# Reading a binding surface one substitution at a time

Target: [Fe-S]-binding protein from Nitrospiraceae, possibly one domain of it: MDATNVETQDPVITLTDAAVKEVKRLINVQGIEEGGLRLGVKGGGCSGLSYTINFDDKIGQYDQVHEIDGVKVIIDAKSAIYLQGTQLDYQKDLMGGNFKFLNPNANKTCGCGESFSA
Starting binder, a nanobody (both chains are numbered sequentially from the first residue shown): DVQLVESGGGLVQPGGSLRLSCAASGDDIRIIVVGWYRQAPGKQRELVATIDDDGETDYADSVKGRFTISRDNAKNTVYLQMNSLRPEDTAVYYCNAFIPEEGRPNKNYWGQGTLVTVSS

Structure prediction before any mutation:
Amino acid sequence: MDATNVETQDPVITLTDAAVKEVKRLINVQGIEEGGLRLGVKGGGCSGLSYTINFDDKIGQYDQVHEIDGVKVIIDAKSAIYLQGTQLDYQKDLMGGNFKFLNPNANKTCGCGESFSA
Amino acid sequence: DVQLVESGGGLVQPGGSLRLSCAASGDDIRIIVVGWYRQAPGKQRELVATIDDDGETDYADSVKGRFTISRDNAKNTVYLQMNSLRPEDTAVYYCNAFIPEEGRPNKNYWGQGTLVTVSS
Repeated sequence: MDATNVETQDPVITLTDAAVKEVKRLINVQGIEEGGLRLGVKGGGCSGLSYTINFDDKIGQYDQVHEIDGVKVIIDAKSAIYLQGTQLDYQKDLMGGNFKFLNPNANKTCGCGESFSA
Repeated sequence: DVQLVESGGGLVQPGGSLRLSCAASGDDIRIIVVGWYRQAPGKQRELVATIDDDGETDYADSVKGRFTISRDNAKNTVYLQMNSLRPEDTAVYYCNAFIPEEGRPNKNYWGQGTLVTVSS
């Protein structure tokens, strides 16, 4: 029994326009001339993931580097498996703004361990 | 170029078993990490199992104890043994693997998928 073709060419991760704009703003404000946005996961299992966000200028042997709307995104090999189909968003409210990972592969969203470093 | 091909899908009755294979073809293949995903009609794709190059595995809660992921590096193949199958396991199953290639940007590869139907 053959499967109907399903789109399997999705990028590892996508960024919303809001996320792209905020990342570029942070790069300019903090003077980050080289490197990119490192996205990853830590912890184990599909239900125990914590997302990480950092700025990083180091590219490891098994890192993937993606250019997404002018943002350099760095993802290690294991994180890439868990991040497949995930979308990074930036949501601004009266208290300020937050990056948020939206995971269309699962019904859960983790509370994210977000961090910035320069 | 590296290609991944899934196989082993089919029609099976509830309680039955299937073994899926994800075979990588190419020169000097080294599979660093693999995930098996599945997508049922009208549902979002979900990750069900992973295995890395140290043999460390992980499973979604919905399949723990029923599915076993394994690898055979000599054959560049990753397997998903699916036991005690249930109708809710019906889906197209995809493998996704990180396979580095010298002189090329790092990326993950998707297979085309293999259909598993669990029905009486």

The structures and binding outcomes described here all come from a structure prediction model; none has been measured in a laboratory.

## Gly35Leu

Gly35 sits in the binder's CDR1, where it makes only marginal contact with Ile81, a helix residue of the target. What happens when this position, which has no side chain, receives a bulky nonpolar one?

Predicted binding is strongly reduced, and the starting design remains the best design so far. The model no longer places the binder with any confidence, so no new contacts can be read for Leu35. A likely reason is size: a position occupied by glycine may have no room for leucine.

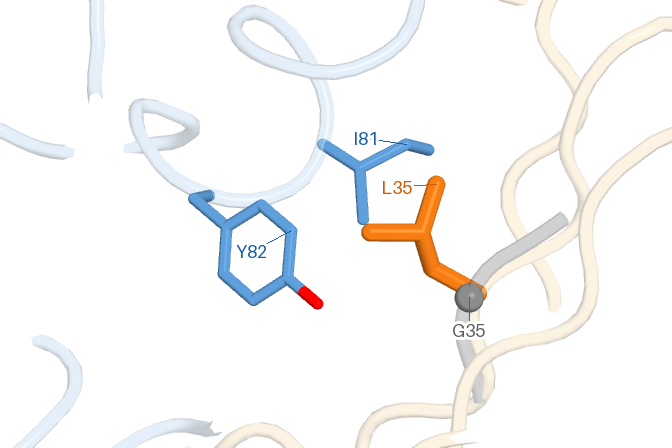
Gly35Leu laid onto the earlier design's pose, with the old side chain in gray, the new one in orange and target residues Ile81 and Tyr82 in blue. These views use one predicted model apiece and draw its polar contacts as dashes; some don't hold up in repeat predictions, and the text doesn't count them.

## Pro100Val

Pro100 lies in the binder's CDR3 and rests against the target's Tyr62, a loop residue. Does valine, also nonpolar but without proline's ring, serve this spot better or worse?

This candidate is predicted to boost binding, and Pro100Val is carried forward. Val100 keeps the contact with the target's Tyr62. Elsewhere, the binder's Ile32 now also reaches the target's Ala77, while Asn106 loses its side-chain packing against Asp63. The gain may reflect the extra nonpolar contact at Ile32, since position 100 itself touches the same residue as before.

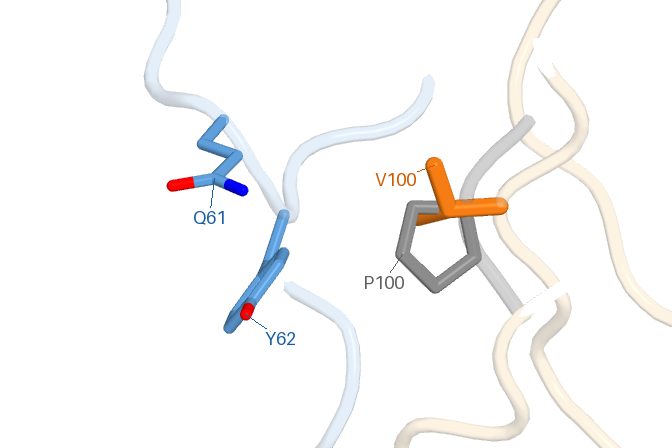
Pro100Val beside target residues Gln61 and Tyr62.

## Ile32Gly/Asp58Ser/Asn108His

Three binder loops change together. Ile32, in CDR1, covers the target's Tyr62 and Ala77; Asp58, in CDR2, hydrogen-bonds to Tyr82; Asn108, in CDR3, hydrogen-bonds to Gln64. How does the interface respond to the loss of one side chain, a shorter polar one and a larger ring?

The modelled interface deteriorates, and the best design so far still carries only Pro100Val. Gly32 has no lasting contact with the target. Ser58 keeps the hydrogen bond to Tyr82. His108 keeps the one to Gln64 and adds contacts with Ala77, Ala80 and Ile81, including a hydrogen bond to the backbone of Ala77. The nonpolar contact lost at position 32 may contribute, but the three substitutions cannot be separated here.

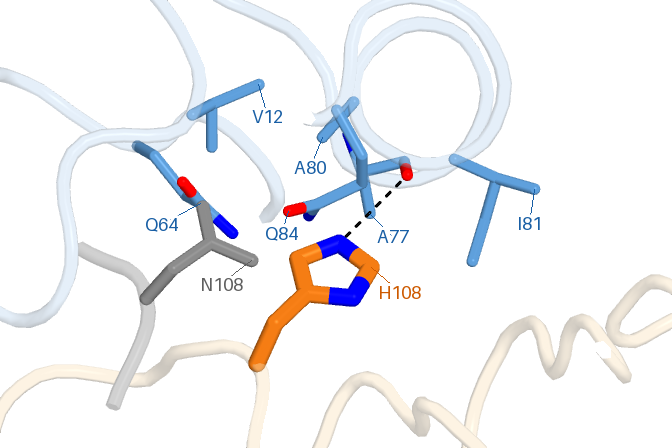
Asn108His beside target residues Val12, Gln64, Ala77, Ala80, Ile81 and Gln84.

## Val33Ala

Val33, in the binder's CDR1, lies against the target helix, touching Ala77, Lys78 and Ile81. Is trimming it to alanine a loss or a gain?

The substitution is expected to help, so Val33Ala joins Pro100Val in the best design so far. Ala33 still meets Ala77 and Ile81 but gives up Lys78. Around it, the binder's Thr50 gains contact with Ile81 and Asn96 with Gln84, while Asp52 loses its packing against Lys78. Perhaps the smaller side chain lets its neighbors approach the target more closely while still offering a nonpolar surface.

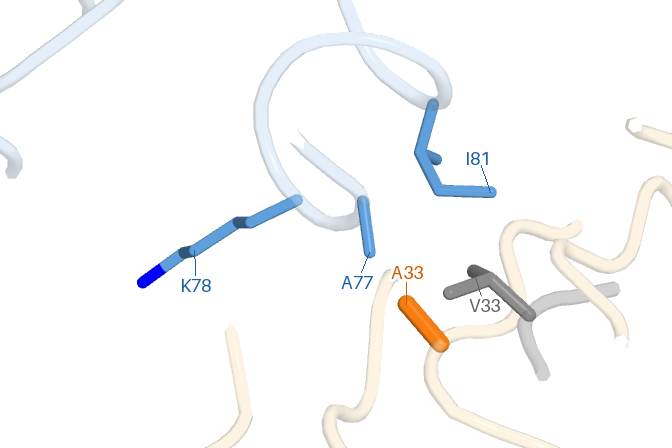
Val33Ala beside target residues Ala77, Lys78 and Ile81.

## Ile32Leu/Phe98Ile/Lys107Ile

In the binder, Ile32 touches the target's Tyr62 and Ala77. Phe98, in CDR3, spans Tyr62, Asp63, Gln64 and Ala77, and nearby Lys107 only grazes Gln64. Can three nonpolar replacements hold the same surface?

Predicted binding drops sharply, and none of the three is kept. Leu32 retains both of its predecessor's contacts. Ile98 holds Ala77 and picks up Ile81, but leaves Tyr62, Asp63 and Gln64. Ile107 makes only faint contact with Gln9 and Gln64. The binder's Asn96 also loses its hydrogen bond to Gln84. Position 98 shows the largest change in contacts, though this candidate alone cannot assign the cause.

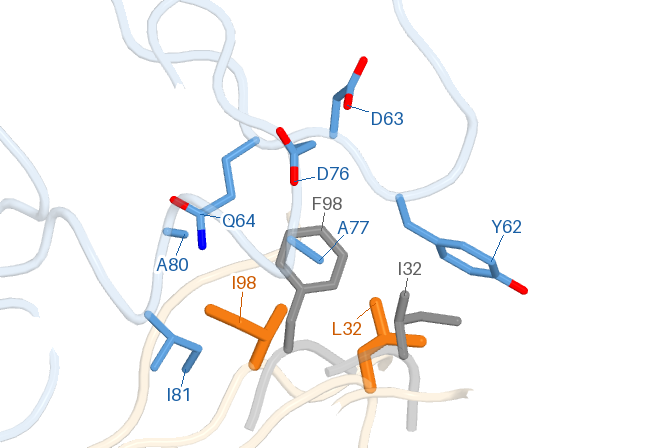
Phe98Ile and Ile32Leu beside target residues Tyr62, Asp63, Gln64, Asp76, Ala77, Ala80 and Ile81.

## Asp58Asn/Asn96Tyr/Lys107Gly

The binder's Asp58 hydrogen-bonds to the target's Tyr82. Asn96, in CDR3, both hydrogen-bonds to and packs against Gln84, and Lys107 lightly brushes Gln64. What follows if the first loses its charge, the second becomes a large aromatic and the third loses its side chain?

This candidate is predicted to diminish binding, and the best design so far is unchanged. Asn58 has only slight contact with Tyr82. Tyr96 lies against Ile81 and Gln84 without the former hydrogen bond, and Gly107 remains at the margin near Gln64. Asp52 regains contact with Lys78. Losing two hydrogen bonds is a plausible cause, but the substitutions came together and no single one can be blamed.

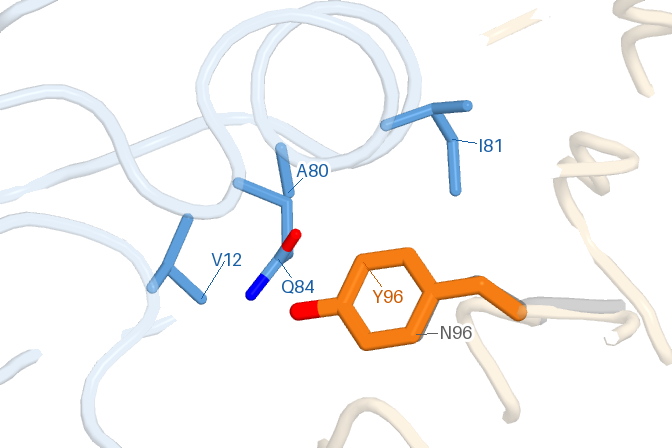
Asn96Tyr beside target residues Val12, Ala80, Ile81 and Gln84.

## Phe98Tyr

The binder's Phe98 still spans the target's Tyr62, Asp63, Gln64 and Ala77. Tyrosine keeps the aromatic ring and adds a hydroxyl group. Is that a harmless addition, a useful one or a costly one?

Predicted binding is greatly reduced, so Phe98 stays. Tyr98 keeps its packing against Tyr62, Gln64 and Ala77, and even gains hydrogen bonds to the backbone of Tyr62, Asp63 and Gln64. These contacts do not explain the decline; they show that added hydrogen bonds need not bring a better prediction.

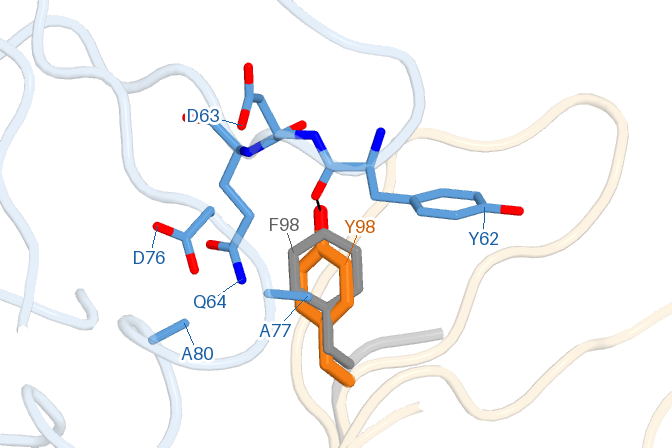
Phe98Tyr beside target residues Tyr62, Asp63, Gln64, Asp76, Ala77 and Ala80.

## Gly35Asn

Gly35 in the binder's CDR1 again has only a slight contact with the target's Ile81. Would a polar side chain, smaller than leucine, be accepted here?

It is expected to hurt badly, and glycine is retained. As with leucine, the model finds no placement it trusts, so contacts for Asn35 cannot be described. Since a nonpolar and a polar side chain fare alike, size seems a likelier problem than polarity.

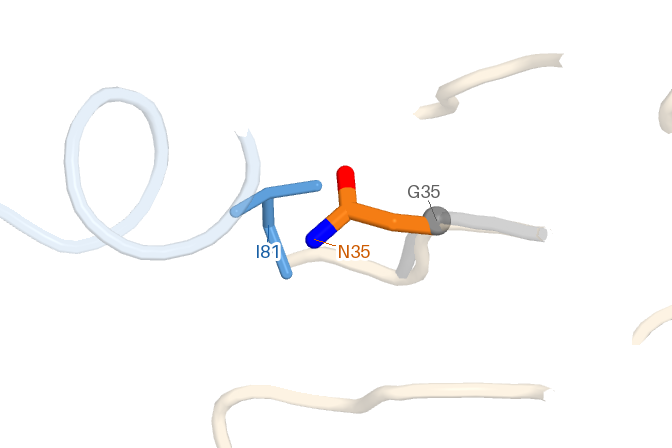
Gly35Asn laid onto the earlier design's pose, beside target residue Ile81.

## Phe98Asp

Phe98 offers the target's Tyr62, Asp63, Gln64 and Ala77 a broad nonpolar ring. What does a small, negatively charged side chain do in its place?

Predicted binding is reduced, and the best design so far keeps phenylalanine. Asp98 hydrogen-bonds to Gln64 and still touches Ala77, but its contacts with Tyr62 and Asp63 are gone. Elsewhere, Asp52 gains Lys78 and Trp110 gains a hydrogen bond to Gln84, while Thr50 loses Ile81 and Asp58 loses its hydrogen bond to Tyr82. A negative charge near nonpolar Ala77 and acidic Asp63 is probably a poor match.

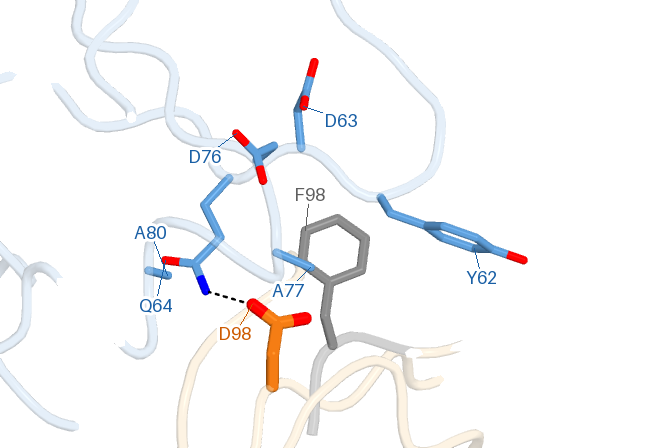
Phe98Asp beside target residues Tyr62, Asp63, Gln64, Asp76, Ala77 and Ala80.

## Ala97Val

Ala97, in the binder's CDR3, makes only fleeting contact with the target's Ile81. Does a somewhat larger nonpolar side chain matter here?

Predicted binding is essentially unchanged, and the substitution is not carried forward. Val97 has no lasting contact with the target. Trp110 gains a hydrogen bond to Gln84, while Phe98 loses its contact with Asp63. The modest increase in size at a residue that hardly meets the target may simply be tolerated.

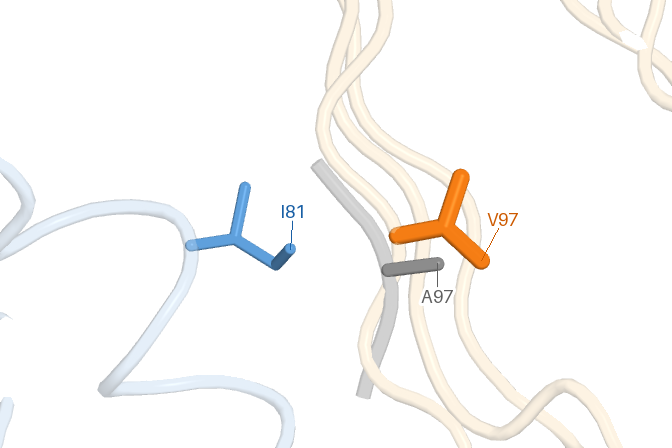
Ala97Val beside target residue Ile81.

## Asn108His

Asn108 in the binder's CDR3 hydrogen-bonds to the target's Gln64. Histidine at this position has appeared only alongside other substitutions. What does it do alone, now that position 33 is alanine?

Predicted binding falls steeply, and asparagine remains. His108 keeps the hydrogen bond to Gln64, packs against Gln64, Ala80 and Ile81, and forms a hydrogen bond to the backbone of Ala77. Yet Ala33 loses Ile81, and Asn96 loses all its listed contact with Gln84. The larger ring may gain its own contacts by displacing its neighbors.

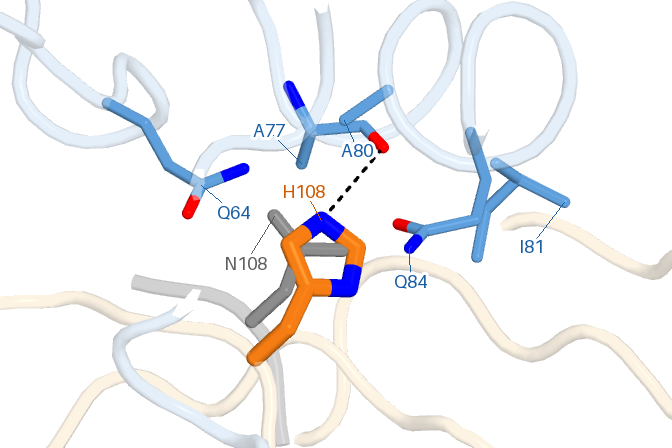
Asn108His beside target residues Gln64, Ala77, Ala80, Ile81 and Gln84.

## Ile32Ser/Asp58Asn/Phe98Asp

The binder's Ile32 covers the target's Tyr62 and Ala77, Asp58 hydrogen-bonds to Tyr82, and Phe98 spans Tyr62, Asp63, Gln64 and Ala77. What becomes of the interface when two nonpolar side chains turn polar and an acid becomes its neutral amide?

The modelled interface deteriorates severely, and all three original residues are retained. The binder cannot be placed reliably, so there are no new contacts to compare. Replacing two nonpolar side chains with polar ones may weaken the match to Ala77, although the share of each substitution remains unknown.

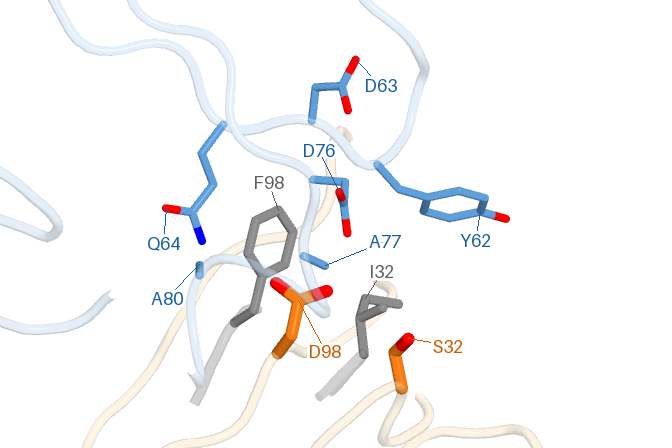
Phe98Asp and Ile32Ser beside target residues Tyr62, Asp63, Gln64, Asp76, Ala77 and Ala80.

## Phe98Ile

Here the binder's Phe98, with its contacts to the target's Tyr62, Asp63, Gln64 and Ala77, is exchanged alone. Can isoleucine, nonpolar but not aromatic, take over?

This candidate is predicted to diminish binding greatly, and phenylalanine stays. Ile98 touches Ala77 and Ile81 but not the other three residues. Asn106 gains packing against Tyr62 and Asn108 gains Val12, whereas Ala33 loses Ile81. Ile98 may be competing with Ala33 for the same nonpolar residue, though the contacts do not settle the matter.

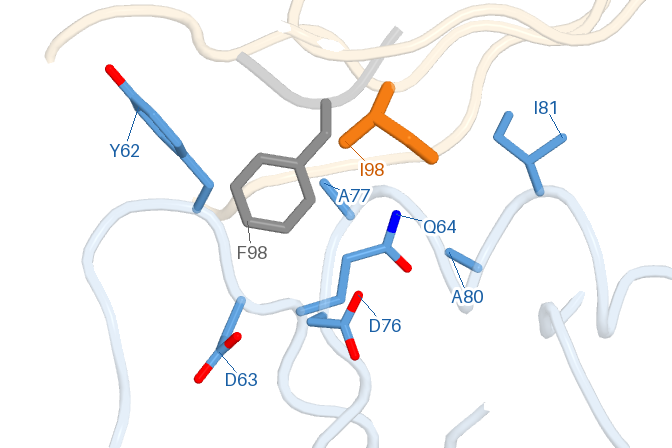
Phe98Ile beside target residues Tyr62, Asp63, Gln64, Asp76, Ala77, Ala80 and Ile81.

## Glu56Asp/Glu101Arg/Lys107Arg

In the binder's CDR2, Glu56 only just reaches the target's Lys78. In CDR3, Glu101 has no lasting target contact and Lys107 is marginal to Gln64. Do a shortened acid, a reversed charge and a swap between basic residues shift the balance?

Predicted binding holds level, so the best design so far is left as it was. None of the three new residues makes lasting contact with the target. Asn106 gains packing against Gln64, and Asn96 loses its packing against Gln84. The result is unsurprising for positions at the edge, although opposing small effects could be hidden in the combination.

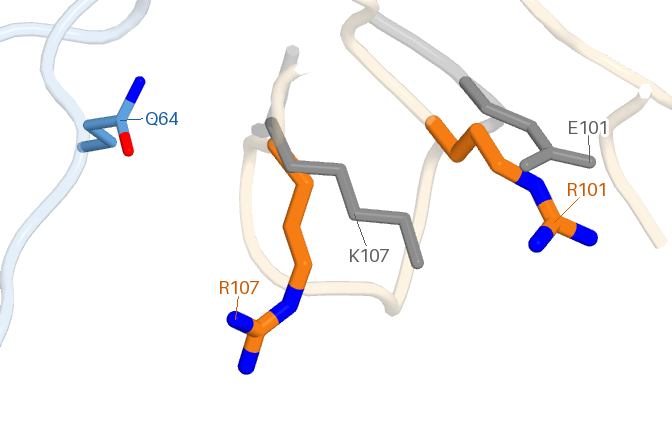
Lys107Arg and Glu101Arg beside target residue Gln64.

## Phe98Ala

Most of the binder's Phe98 side chain is now removed, putting its contacts with the target's Tyr62, Asp63, Gln64 and Ala77 at stake. How much does the design depend on that ring?

Predicted binding is about the same, and Phe98 is kept. Ala98 touches only Ala77. Asp52 gains Lys78 and Asn106 gains packing against Gln64, while Thr50 loses Ile81. A small nonpolar side chain may still suit Ala77, with contacts elsewhere making up the difference. Simply losing the ring's contacts therefore cannot explain the poor predictions for other residues here.

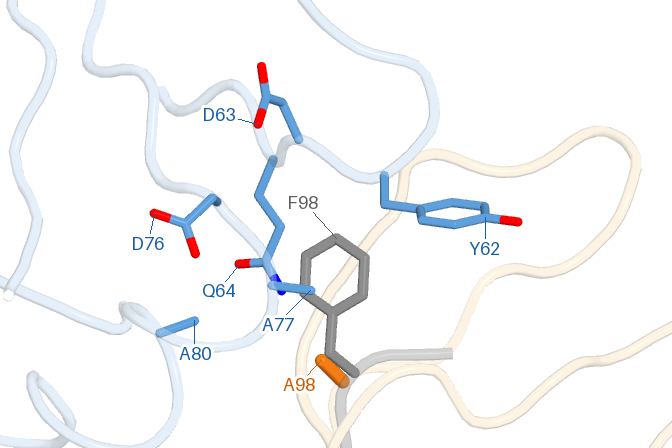
Phe98Ala beside target residues Tyr62, Asp63, Gln64, Asp76, Ala77 and Ala80.

## Ile32Tyr

The binder's Ile32 lies between the target's Tyr62 and Ala77. Would an aromatic residue, larger and partly polar, improve on it?

The substitution is expected to hurt, and isoleucine remains in the best design so far. Tyr32 touches the same two target residues, while Phe98 loses Asp63. Tyrosine's extra bulk or its polar hydroxyl may fit less well, but the contacts give only weak evidence.

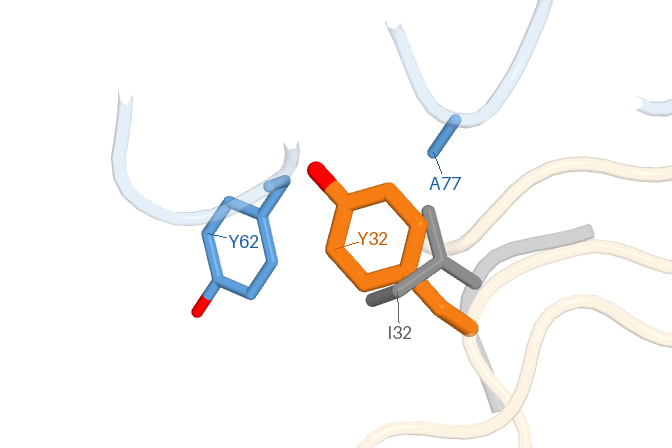
Ile32Tyr beside target residues Tyr62 and Ala77.

## Arg104Tyr

Arg104 is in the binder's CDR3 but has no lasting contact with the target. Does exchanging its positive charge for an aromatic ring make a difference?

The model sees little change in binding, and arginine is retained. Tyr104 makes no lasting contact either. Distance from the target is the likely reason.

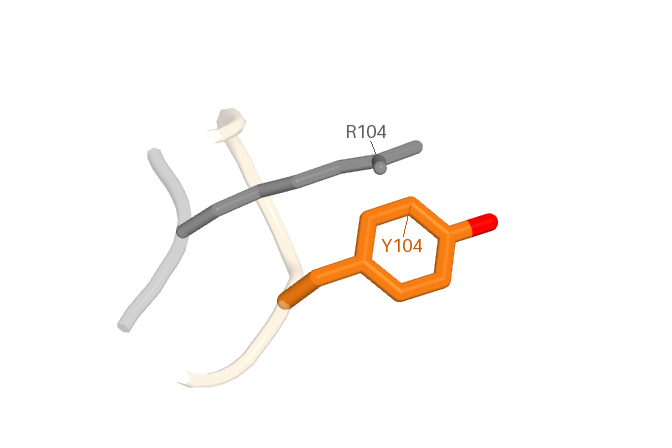
Arg104Tyr, with no target residue close enough to be drawn.

## Ala97Tyr

Ala97 in the binder's CDR3 has its slight contact with the target's Ile81. Valine has already been tried here; what about a much larger aromatic?

Predicted binding is reduced, and alanine stays. Tyr97 finds no lasting contact with the target, and Phe98 loses Asp63. That loss also accompanied valine, so it is not a sufficient explanation. The greater bulk of tyrosine is a more plausible one.

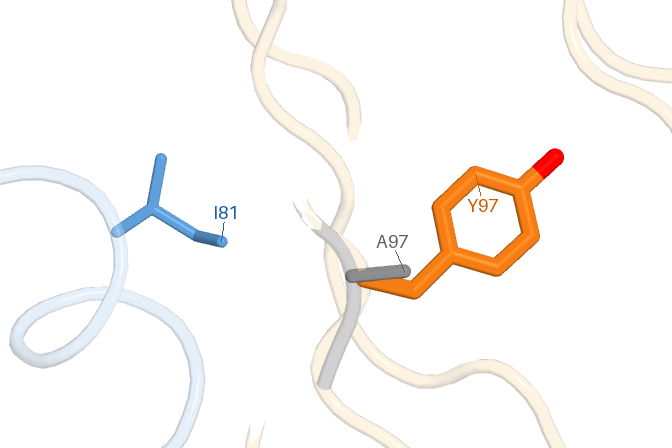
Ala97Tyr beside target residue Ile81.

## Val34Ala/Thr50Leu/Lys107Arg

Val34, in the binder's CDR1, narrowly meets the target's Ile81. Thr50, in CDR2, packs against Ile81 and Tyr82 and hydrogen-bonds to Tyr82. Lys107 lightly meets Gln64. What is the net effect of a trimmed side chain, a polar-to-nonpolar exchange and a swap of basic residues?

The modelled interface improves, and all three substitutions are carried forward. Leu50 gives up the hydrogen bond but covers Lys78, Ile81 and Tyr82. Ala34 and Arg107 remain marginal. Asp52 gains packing against Lys78, and Trp110 gains a hydrogen bond to Gln84. Leucine's larger nonpolar surface probably suits Ile81, but the credit cannot be assigned to it alone.

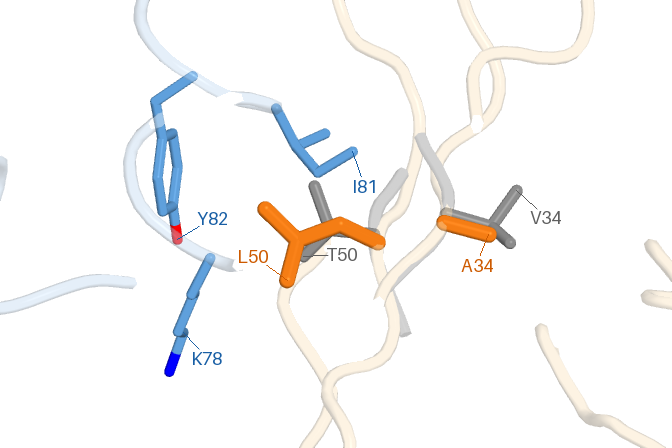
Thr50Leu and Val34Ala beside target residues Lys78, Ile81 and Tyr82.

## The best design overall

The last candidate is the best overall. It combines Val33Ala, Val34Ala, Thr50Leu, Pro100Val and Lys107Arg, and its predicted binding is far better than that of the starting design.

Final binder: DVQLVESGGGLVQPGGSLRLSCAASGDDIRIIAAGWYRQAPGKQRELVALIDDDGETDYADSVKGRFTISRDNAKNTVYLQMNSLRPEDTAVYYCNAFIVEEGRPNRNYWGQGTLVTVSS

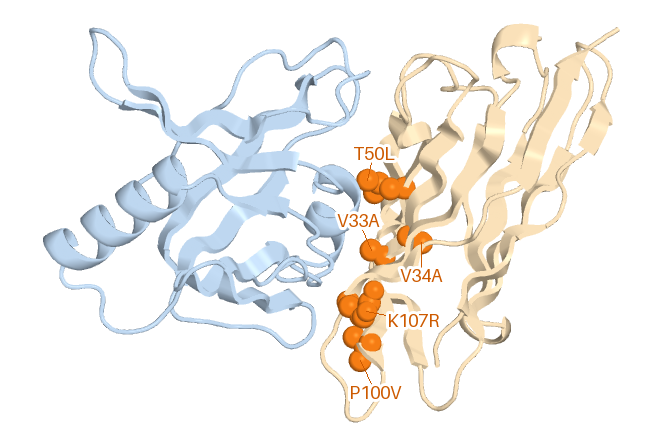
The whole final complex, with the target in pale blue, the binder in pale orange and the side chains that differ from the start as orange spheres.

## What this target wants from a binder

The predictions favor a compact, largely nonpolar surface against the target's helix residues Ala77 and Ile81, and against Tyr62 and Tyr82 beside it. On the binder, Ile32, Ala33, Leu50 and Val100 supply much of it. Alanine at 33 and valine at 100 each helped when changed alone; leucine at 50 is promising, but arrived with two other substitutions. At position 32, tyrosine alone was unfavorable, while glycine, serine and leucine were seen only in losing combinations.

Polar side chains matter around this surface. In the final model, Asp52 forms a salt bridge with Lys78, Arg30 hydrogen-bonds to Tyr62, and Asn106 hydrogen-bonds to the backbone of Gln61 and Asp63. These three were never varied, so their importance is inferred from contacts alone. Asn108 reaches Gln64, and histidine is a poor replacement despite its extra contacts. Asp58 reaches Tyr82, but was changed only in combinations.

Position 98 calls for caution. Phenylalanine works and alanine is about as good, whereas tyrosine, isoleucine and aspartate are all unfavorable. Neither aromaticity nor contact count explains that pattern.

The predictions also favor keeping Gly35 and avoiding large side chains at 97, where valine is tolerated but tyrosine is not. Position 104, away from the target, offers little leverage. The broader lesson is to judge a substitution by what it does to its neighbors as well as by the contacts it makes itself.